Researcher: The target is a hemerythrin domain-containing protein from an unclassified Sphingomonas.

Target sequence: MSHHSLERLIGDHRRIVALATALADAAVDPHQRPHQLRDAVDGLLEAVIPHLANGDRDIYPRLLACNDDPDARAAHDAIRRFEGAAVDWLGYGAHWHEEAIMRDRAGFAEATAQLIDQLHARMRSENELLYPLALQASAIRLRA

Starting minibinder: DSIFDFEIDEDDTEEEKKEKEILEAIYNVFQLGFVSYLLALSEISSILKKGNSEESKEKIKKIIASILKFVEIMLILLSDYIAEVLN

Computed backbone of the complex, before any changes:
Amino acid sequence: MSHHSLERLIGDHRRIVALATALADAAVDPHQRPHQLRDAVDGLLEAVIPHLANGDRDIYPRLLACNDDPDARAAHDAIRRFEGAAVDWLGYGAHWHEEAIMRDRAGFAEATAQLIDQLHARMRSENELLYPLALQASAIRLRA
Amino acid sequence: DSIFDFEIDEDDTEEEKKEKEILEAIYNVFQLGFVSYLLALSEISSILKKGNSEESKEKIKKIIASILKFVEIMLILLSDYIAEVLN
Repeated sequence: MSHHSLERLIGDHRRIVALATALADAAVDPHQRPHQLRDAVDGLLEAVIPHLANGDRDIYPRLLACNDDPDARAAHDAIRRFEGAAVDWLGYGAHWHEEAIMRDRAGFAEATAQLIDQLHARMRSENELLYPLALQASAIRLRA
Repeated sequence: DSIFDFEIDEDDTEEEKKEKEILEAIYNVFQLGFVSYLLALSEISSILKKGNSEESKEKIKKIIASILKFVEIMLILLSDYIAEVLN
């Protein structure tokens, strides 16, 4: 009984890409006020943290148990590399409260760019390797 | 953004339901590929901005190889799914 589908996961990625792009643009825009930046951070956190946690909790443990595919080692390496991402985003959200952004705008922009780059890399690996393998292993369905 | 409607109508014949399921699978797989392509282009662009080193060339080669492997996996999974629906 799968609670996750490729259709929903693609939808998550499209929403996350849109929010991450908006935040990345806002982070380097001098006209954005700290509260506007924090609102954008909150919007992205609400989308990205549940998505990452669901994969780490509900999908990827099933792939780690599977050793039958030539791509299994690459999948295992990717899953291990990305397992801490949800915690990293939680720490980012806890650190970059509005006052912290105001005091260190440049540090905020750098931290934001670094996490968004890491997020893009994870989402690409999910699309190109992990989700196809999850479908093959019946860890997710094509449609809900 | 979806420009297609694959919703099953209660008046659909069994054959019409299978056709919609197959077309939706094809659409979702292409959408997955499109998002993956955009993310890969972003990563390659970032690597190129850092310069043209042997390490950069190797990273780009790995990204391209990953896309090729993705296409292979997608076609296999789609073919298997279509066969399942038609049975």

Modeller: Every structure and outcome here is computed, not measured.

Researcher: Does Leu39Phe in binder helix 1, with Phe70Glu in helix 2, improve predicted binding?

Modeller: No, it is a predicted regression. Neither design docks convincingly, so contacts cannot say why. The start remains the baseline.

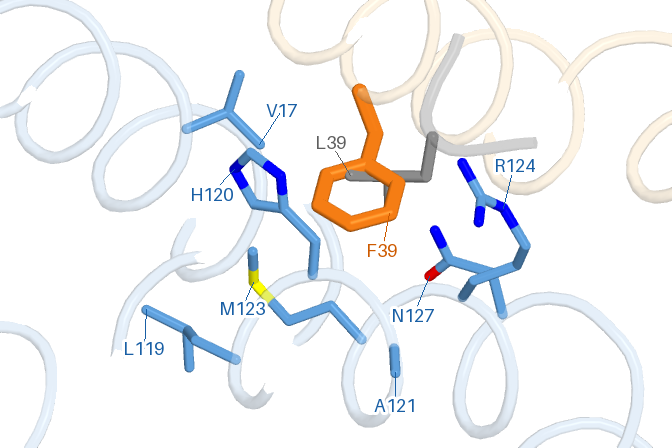
Leu39Phe near target His120, Met123 and Arg124, with the old side chain gray, the new one orange and target residues blue. Throughout, dashed lines are the polar contacts of just the one model drawn; the text goes by what most predictions agree on, which may be fewer bonds.

Researcher: Is a variant with Glu24Asp, Leu32Phe and Leu39Met in helix 1, plus Leu77Gly in helix 2, a poorer binder?

Modeller: Yes, poorer in the model, and again without a reliable pose. Glycine tends to weaken helices, but no mutation can be singled out.

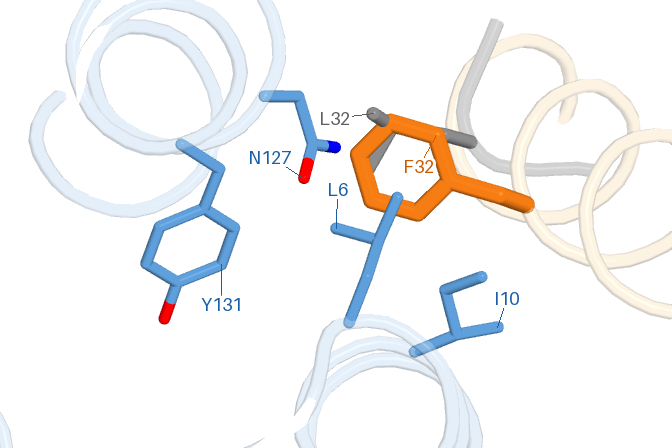
Leu32Phe near target Leu6, Ile10 and Asn127.

Researcher: Is Phe34Lys, in helix 1, expected to enhance or reduce affinity?

Modeller: It is expected to reduce it. Trading an aromatic ring for a charge leaves the docking unresolved, with no contacts to interpret.

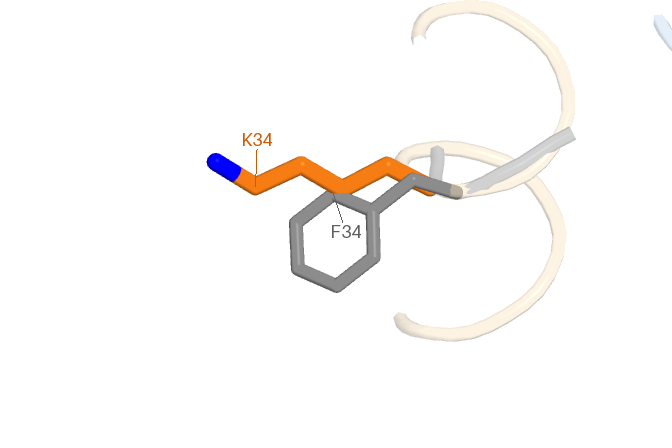
Phe34Lys, with no target residue close enough to draw.

Researcher: Does Asp1Tyr at the N-terminus, with Leu39Asn, favour binding?

Modeller: The prediction disfavours it. There is still no dependable pose to explain the result, and the baseline stands.

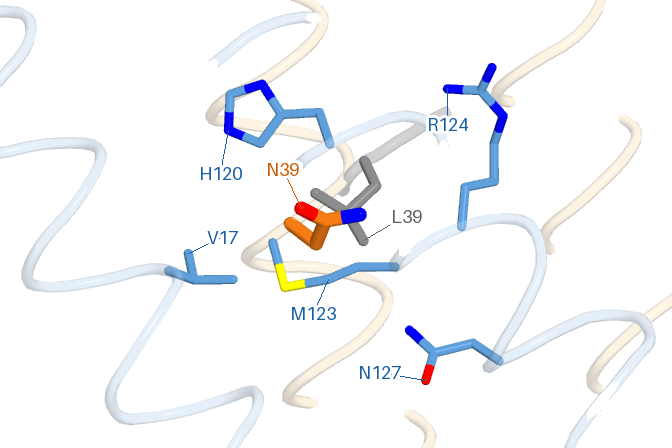
Leu39Asn near target His120, Met123 and Arg124.

Researcher: Are Val35Leu in helix 1 and Ile76Pro in helix 2 an improvement?

Modeller: Yes, a predicted improvement, and both enter the baseline. A credible pose emerges, with the longer Leu35 brushing target Ile10, His13, Arg14 and Asn127. Pro76 makes no lasting target contact, though it could reshape its helix, so the credit is unresolved.

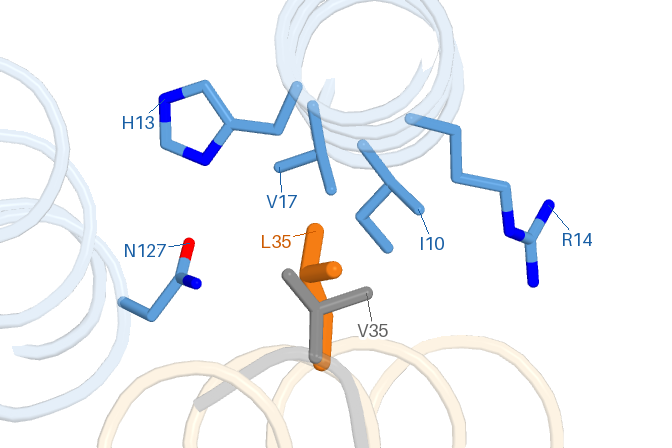
Val35Leu near target Ile10, His13, Arg14 and Asn127.

Researcher: Do Glu24Thr and Gln31Glu, both in helix 1, make a poorer binder?

Modeller: No, a better one by prediction, and both are kept. Glu24 sat near the target's like-charged Glu7, whereas Thr24 rests against target Arg143. Position 31 still packs on target Ile10 and gains a salt bridge to Arg14. Better charge matching may outweigh binder Ala25 losing its packing on target Leu142.

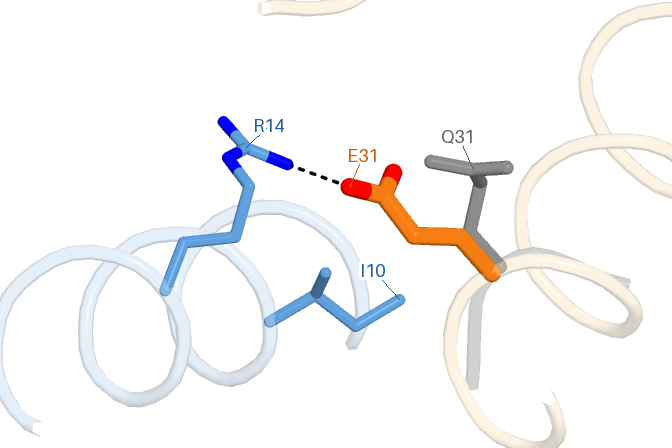
Gln31Glu near target Ile10 and Arg14.

Researcher: Should Ala25Gln and Glu43Trp, in helix 1, enhance or reduce affinity?

Modeller: They are expected to reduce it sharply, and the pose becomes uncertain. Ala25 grazed target Leu142 and Arg143, where glutamine may not fit. Glu43 formed a salt bridge with target Arg124, which tryptophan cannot do.

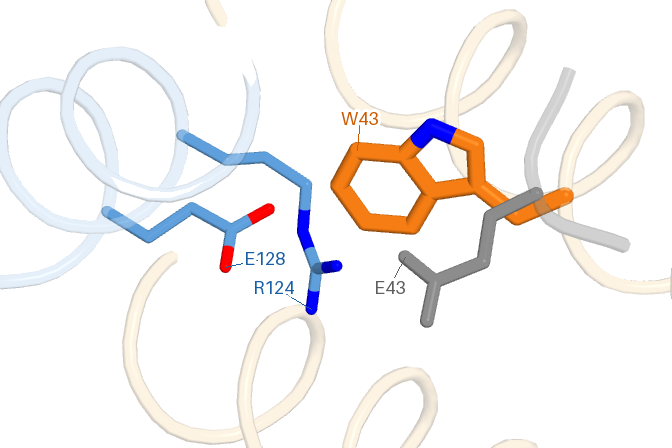
Glu43Trp laid onto the earlier pose, near target Arg124 and Glu128.

Researcher: Do Asp1Ile, Leu39Tyr, Glu43Arg and helix 2's Met74Ala favour binding?

Modeller: They strongly disfavour it in the model, leaving no reliable pose. Leu39 packed on target His120, Met123 and Arg124, and Met74 on target Pro132 and Leu135, while Asp1 had no steady partner. Crowding at 39, lost packing at 74 or repulsion between Arg43 and target Arg124 could each contribute.

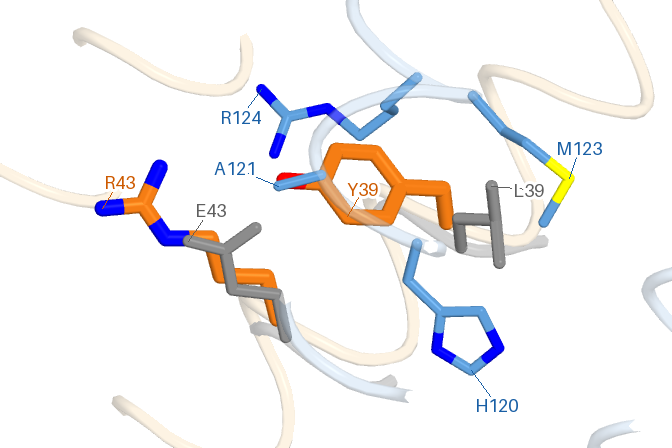
Leu39Tyr and Glu43Arg laid onto the earlier pose, near target His120, Met123 and Arg124.

Researcher: Is Ile67Phe, in helix 2, an improvement?

Modeller: Yes, a predicted improvement, and it joins the baseline. Isoleucine only skimmed target Glu128. The larger ring packs against it, and neighbouring binder Ser66 gains a hydrogen bond to it, suggesting a closer fit.

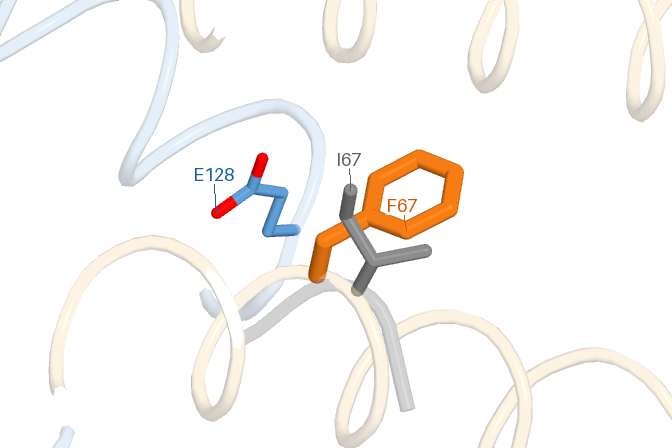
Ile67Phe beside target Glu128.

Researcher: Is the Val29Ile variant, in helix 1, a poorer binder?

Modeller: Yes, it is predicted to be poorer. The extra carbon turns a light touch on target Leu142 into real packing, but binder Glu21 loses its salt bridge to target Arg143, perhaps a greater cost.

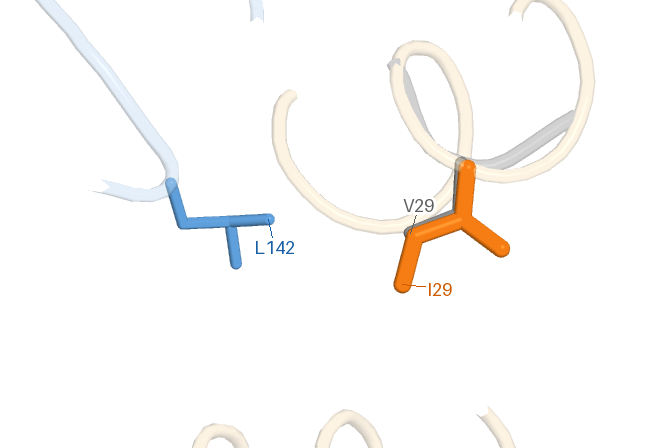
Val29Ile beside target Leu142.

Researcher: What should Leu32Lys and Ser36Lys, in helix 1, do to affinity?

Modeller: A large reduction is expected, with no convincing pose. Leu32 nestled against target Leu6, Ile10 and Asn127, a largely nonpolar patch ill suited to charge. Ser36 fitted against target Asn127 and hydrogen-bonded to Glu128, where lysine may be too long.

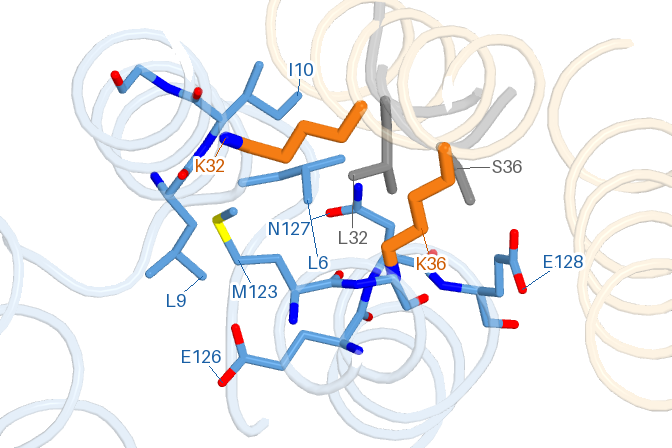
Leu32Lys and Ser36Lys laid onto the earlier pose, near target Leu6, Ile10, Asn127 and Glu128.

Researcher: Does Val29Ile favour binding when paired with Leu35Ile?

Modeller: The predicted effect seems neutral, so the baseline stays. Ile29 again packs on target Leu142, position 35 shifts from target His13 to Arg14, and binder Leu32 gains a backbone hydrogen bond with target Asn127. Leu35Ile apparently offsets the cost of Val29Ile.

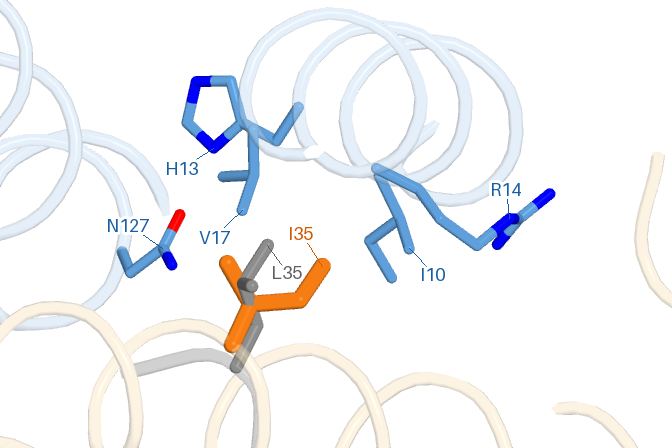
Leu35Ile near target His13, Arg14 and Asn127.

Researcher: Is Ser36Pro an improvement?

Modeller: No, it is a large predicted regression, and the docking becomes unreliable. Proline cannot make serine's hydrogen bond to target Glu128 and may kink helix 1 where it meets the target.

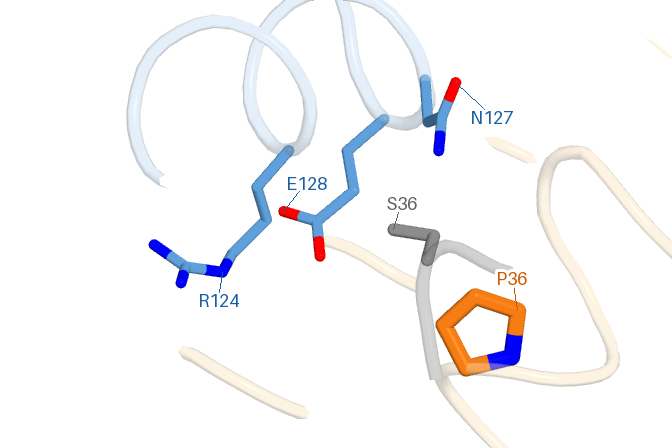
Ser36Pro near target Asn127 and Glu128.

Researcher: Do Glu21Val in helix 1 and Phe67Lys make a poorer binder?

Modeller: Yes, far poorer in the model. Val21 packs on target Arg143 but forfeits the salt bridge, and binder Tyr81 loses that arginine too. Lys67 keeps the packing on target Glu128 and adds a salt bridge, while binder Ser42, Glu43 and Ser66 gain contacts at target His120 or Arg124. Those gains seemingly cannot replace the hold on Arg143, the aromatic ring, or both.

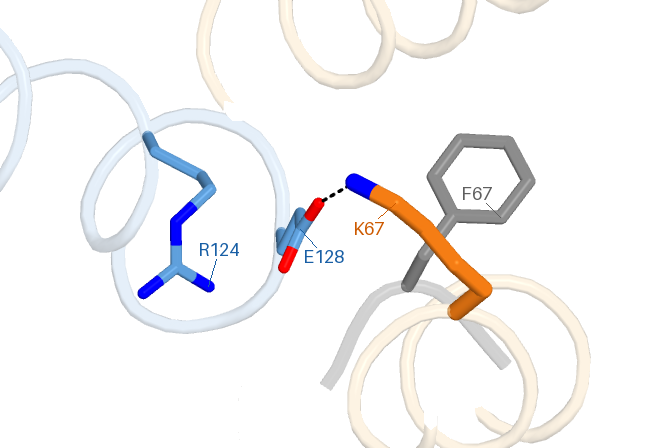
Phe67Lys near target Arg124 and Glu128.

Researcher: Are Ile8Leu in a loop, Glu31Lys, Phe67Met and Leu77Glu expected to enhance affinity?

Modeller: They are expected to reduce it greatly, and no clear pose remains. Ile8 had no steady target contact. Lys31 reverses the charge that paired with target Arg14, Met67 gives up the ring against target Glu128, and Glu77 puts charge where leucine packed on target Leu135 and Gln136. Their effects cannot be separated.

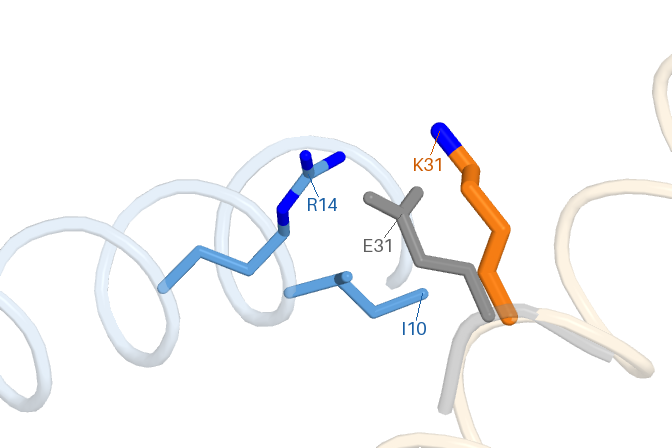
Glu31Lys near target Ile10 and Arg14.

Researcher: Do Glu21Arg and Ser36Asn favour binding?

Modeller: The model strongly disfavours them and finds no trustworthy pose. Arg21 would repel target Arg143, which glutamate attracted. Asparagine can hydrogen-bond, but may be too bulky for serine's place against target Asn127 and Glu128.

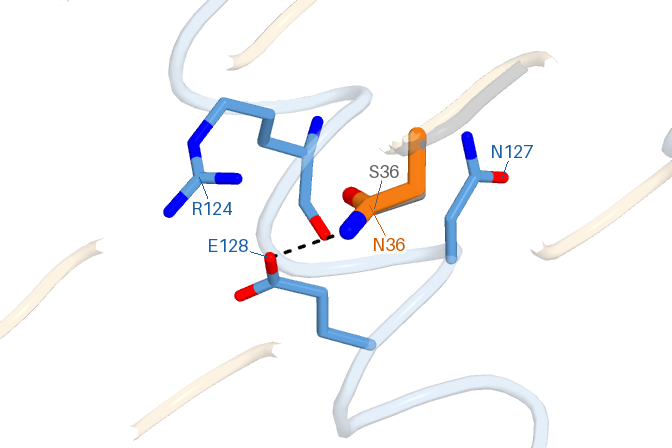
Ser36Asn near target Asn127 and Glu128.

Researcher: Are Asn28Arg in helix 1 and Met74Ile an improvement?

Modeller: Yes, a predicted improvement, and both are carried forward. Asn28 simply lay against target Glu7, while Arg28 adds a salt bridge. Ile74 keeps target Pro132 but loses Leu135, and binder Tyr81 leaves target Arg143. The new charge pair is a plausible cause, though it is not isolated.

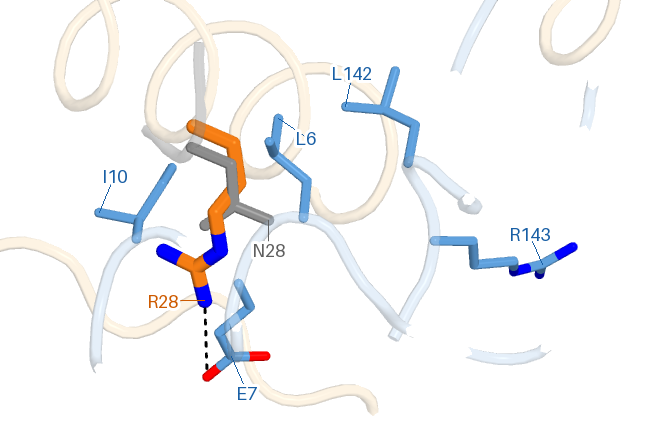
Asn28Arg near target Glu7, Ile10 and Leu142.

Researcher: Do Arg28Phe and Ser36Glu give a poorer binder?

Modeller: Yes, much poorer by prediction, with no settled pose. Phenylalanine cannot form the salt bridge to target Glu7, and Glu36 would bring a negative charge to target Glu128, where serine hydrogen-bonded.

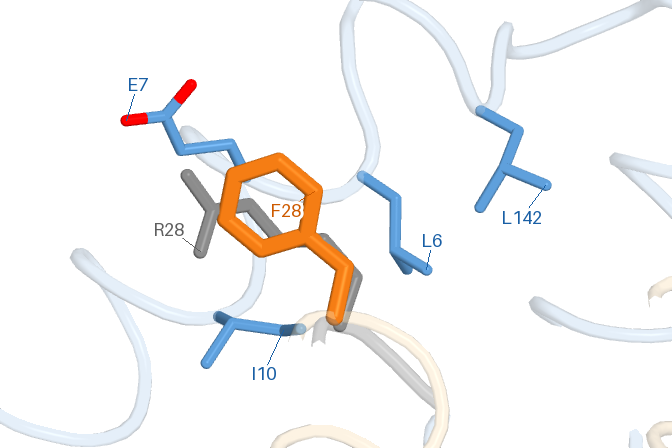
Arg28Phe laid onto the earlier pose, near target Glu7, Ile10 and Leu142.

Researcher: Should Thr24Glu and Ser42Leu in helix 1, with Leu77Val and Tyr81Glu in helix 2, enhance or reduce affinity?

Modeller: They are expected to enhance it, and all enter the baseline. Glu81 keeps tyrosine's contact with target Leu142 and adds a salt bridge to Arg143. Thr24 had no steady partner, whereas Glu24 packs on target Arg143 and hydrogen-bonds to the Ala144 backbone, which may offset its renewed closeness to Glu7.

Leu42 packs on target His120, which serine only grazed, and Val77 reaches target Leu135 as well as Gln136. Binder Ala25 and Glu43 also gain packing, though Ser36 loses target Asn127. The credit belongs to the set.

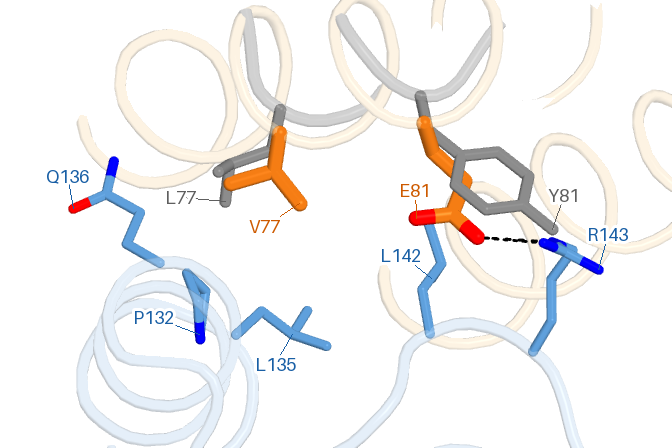
Leu77Val and Tyr81Glu near target Leu135, Gln136, Leu142 and Arg143.

Researcher: Which design is best overall?

Modeller: That one, with a confidently modelled interface and far better predicted binding than the start: DSIFDFEIDEDDTEEEKKEKEILEAIYRVFELGFLSYLLALLEISSILKKGNSEESKEKIKKIIASFLKFVEIILPVLSDEIAEVLN

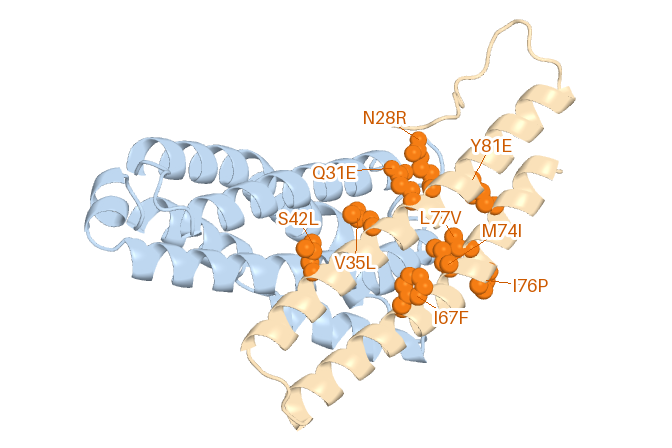
The final complex, with the target pale blue, the binder pale orange and side chains that differ from the start as orange spheres.

Researcher: What does this target want from a binder?

Modeller: The predictions favour nonpolar packing bordered by matched charges. On binder helix 1, Leu32 covers target Leu6 and Ile10, Leu35 meets His13 and Arg14, and Leu39 and Leu42 surround His120. On helix 2, Phe67 and Phe70 lie against target Glu128, while Ile73, Ile74 and Val77 cover the stretch from Pro132 to Gln136.

They favour binder glutamates at 21 and 81 for target Arg143, at 31 for Arg14 and at 43 for Arg124. Positive side chains suit the target's acids: binder Arg28 for Glu7, Lys50 for Asp117 and Lys69 for Asp71. Small serines at binder 36 and 66 fit beside target Glu128.

They argue against reversing those charges, putting charge at binder 32, or placing proline or bulk at 36, although most of that evidence comes from combined mutations. An added contact is not enough either, since extra packing at 29 and a salt bridge at 67 both came with a weaker predicted hold on target Arg143.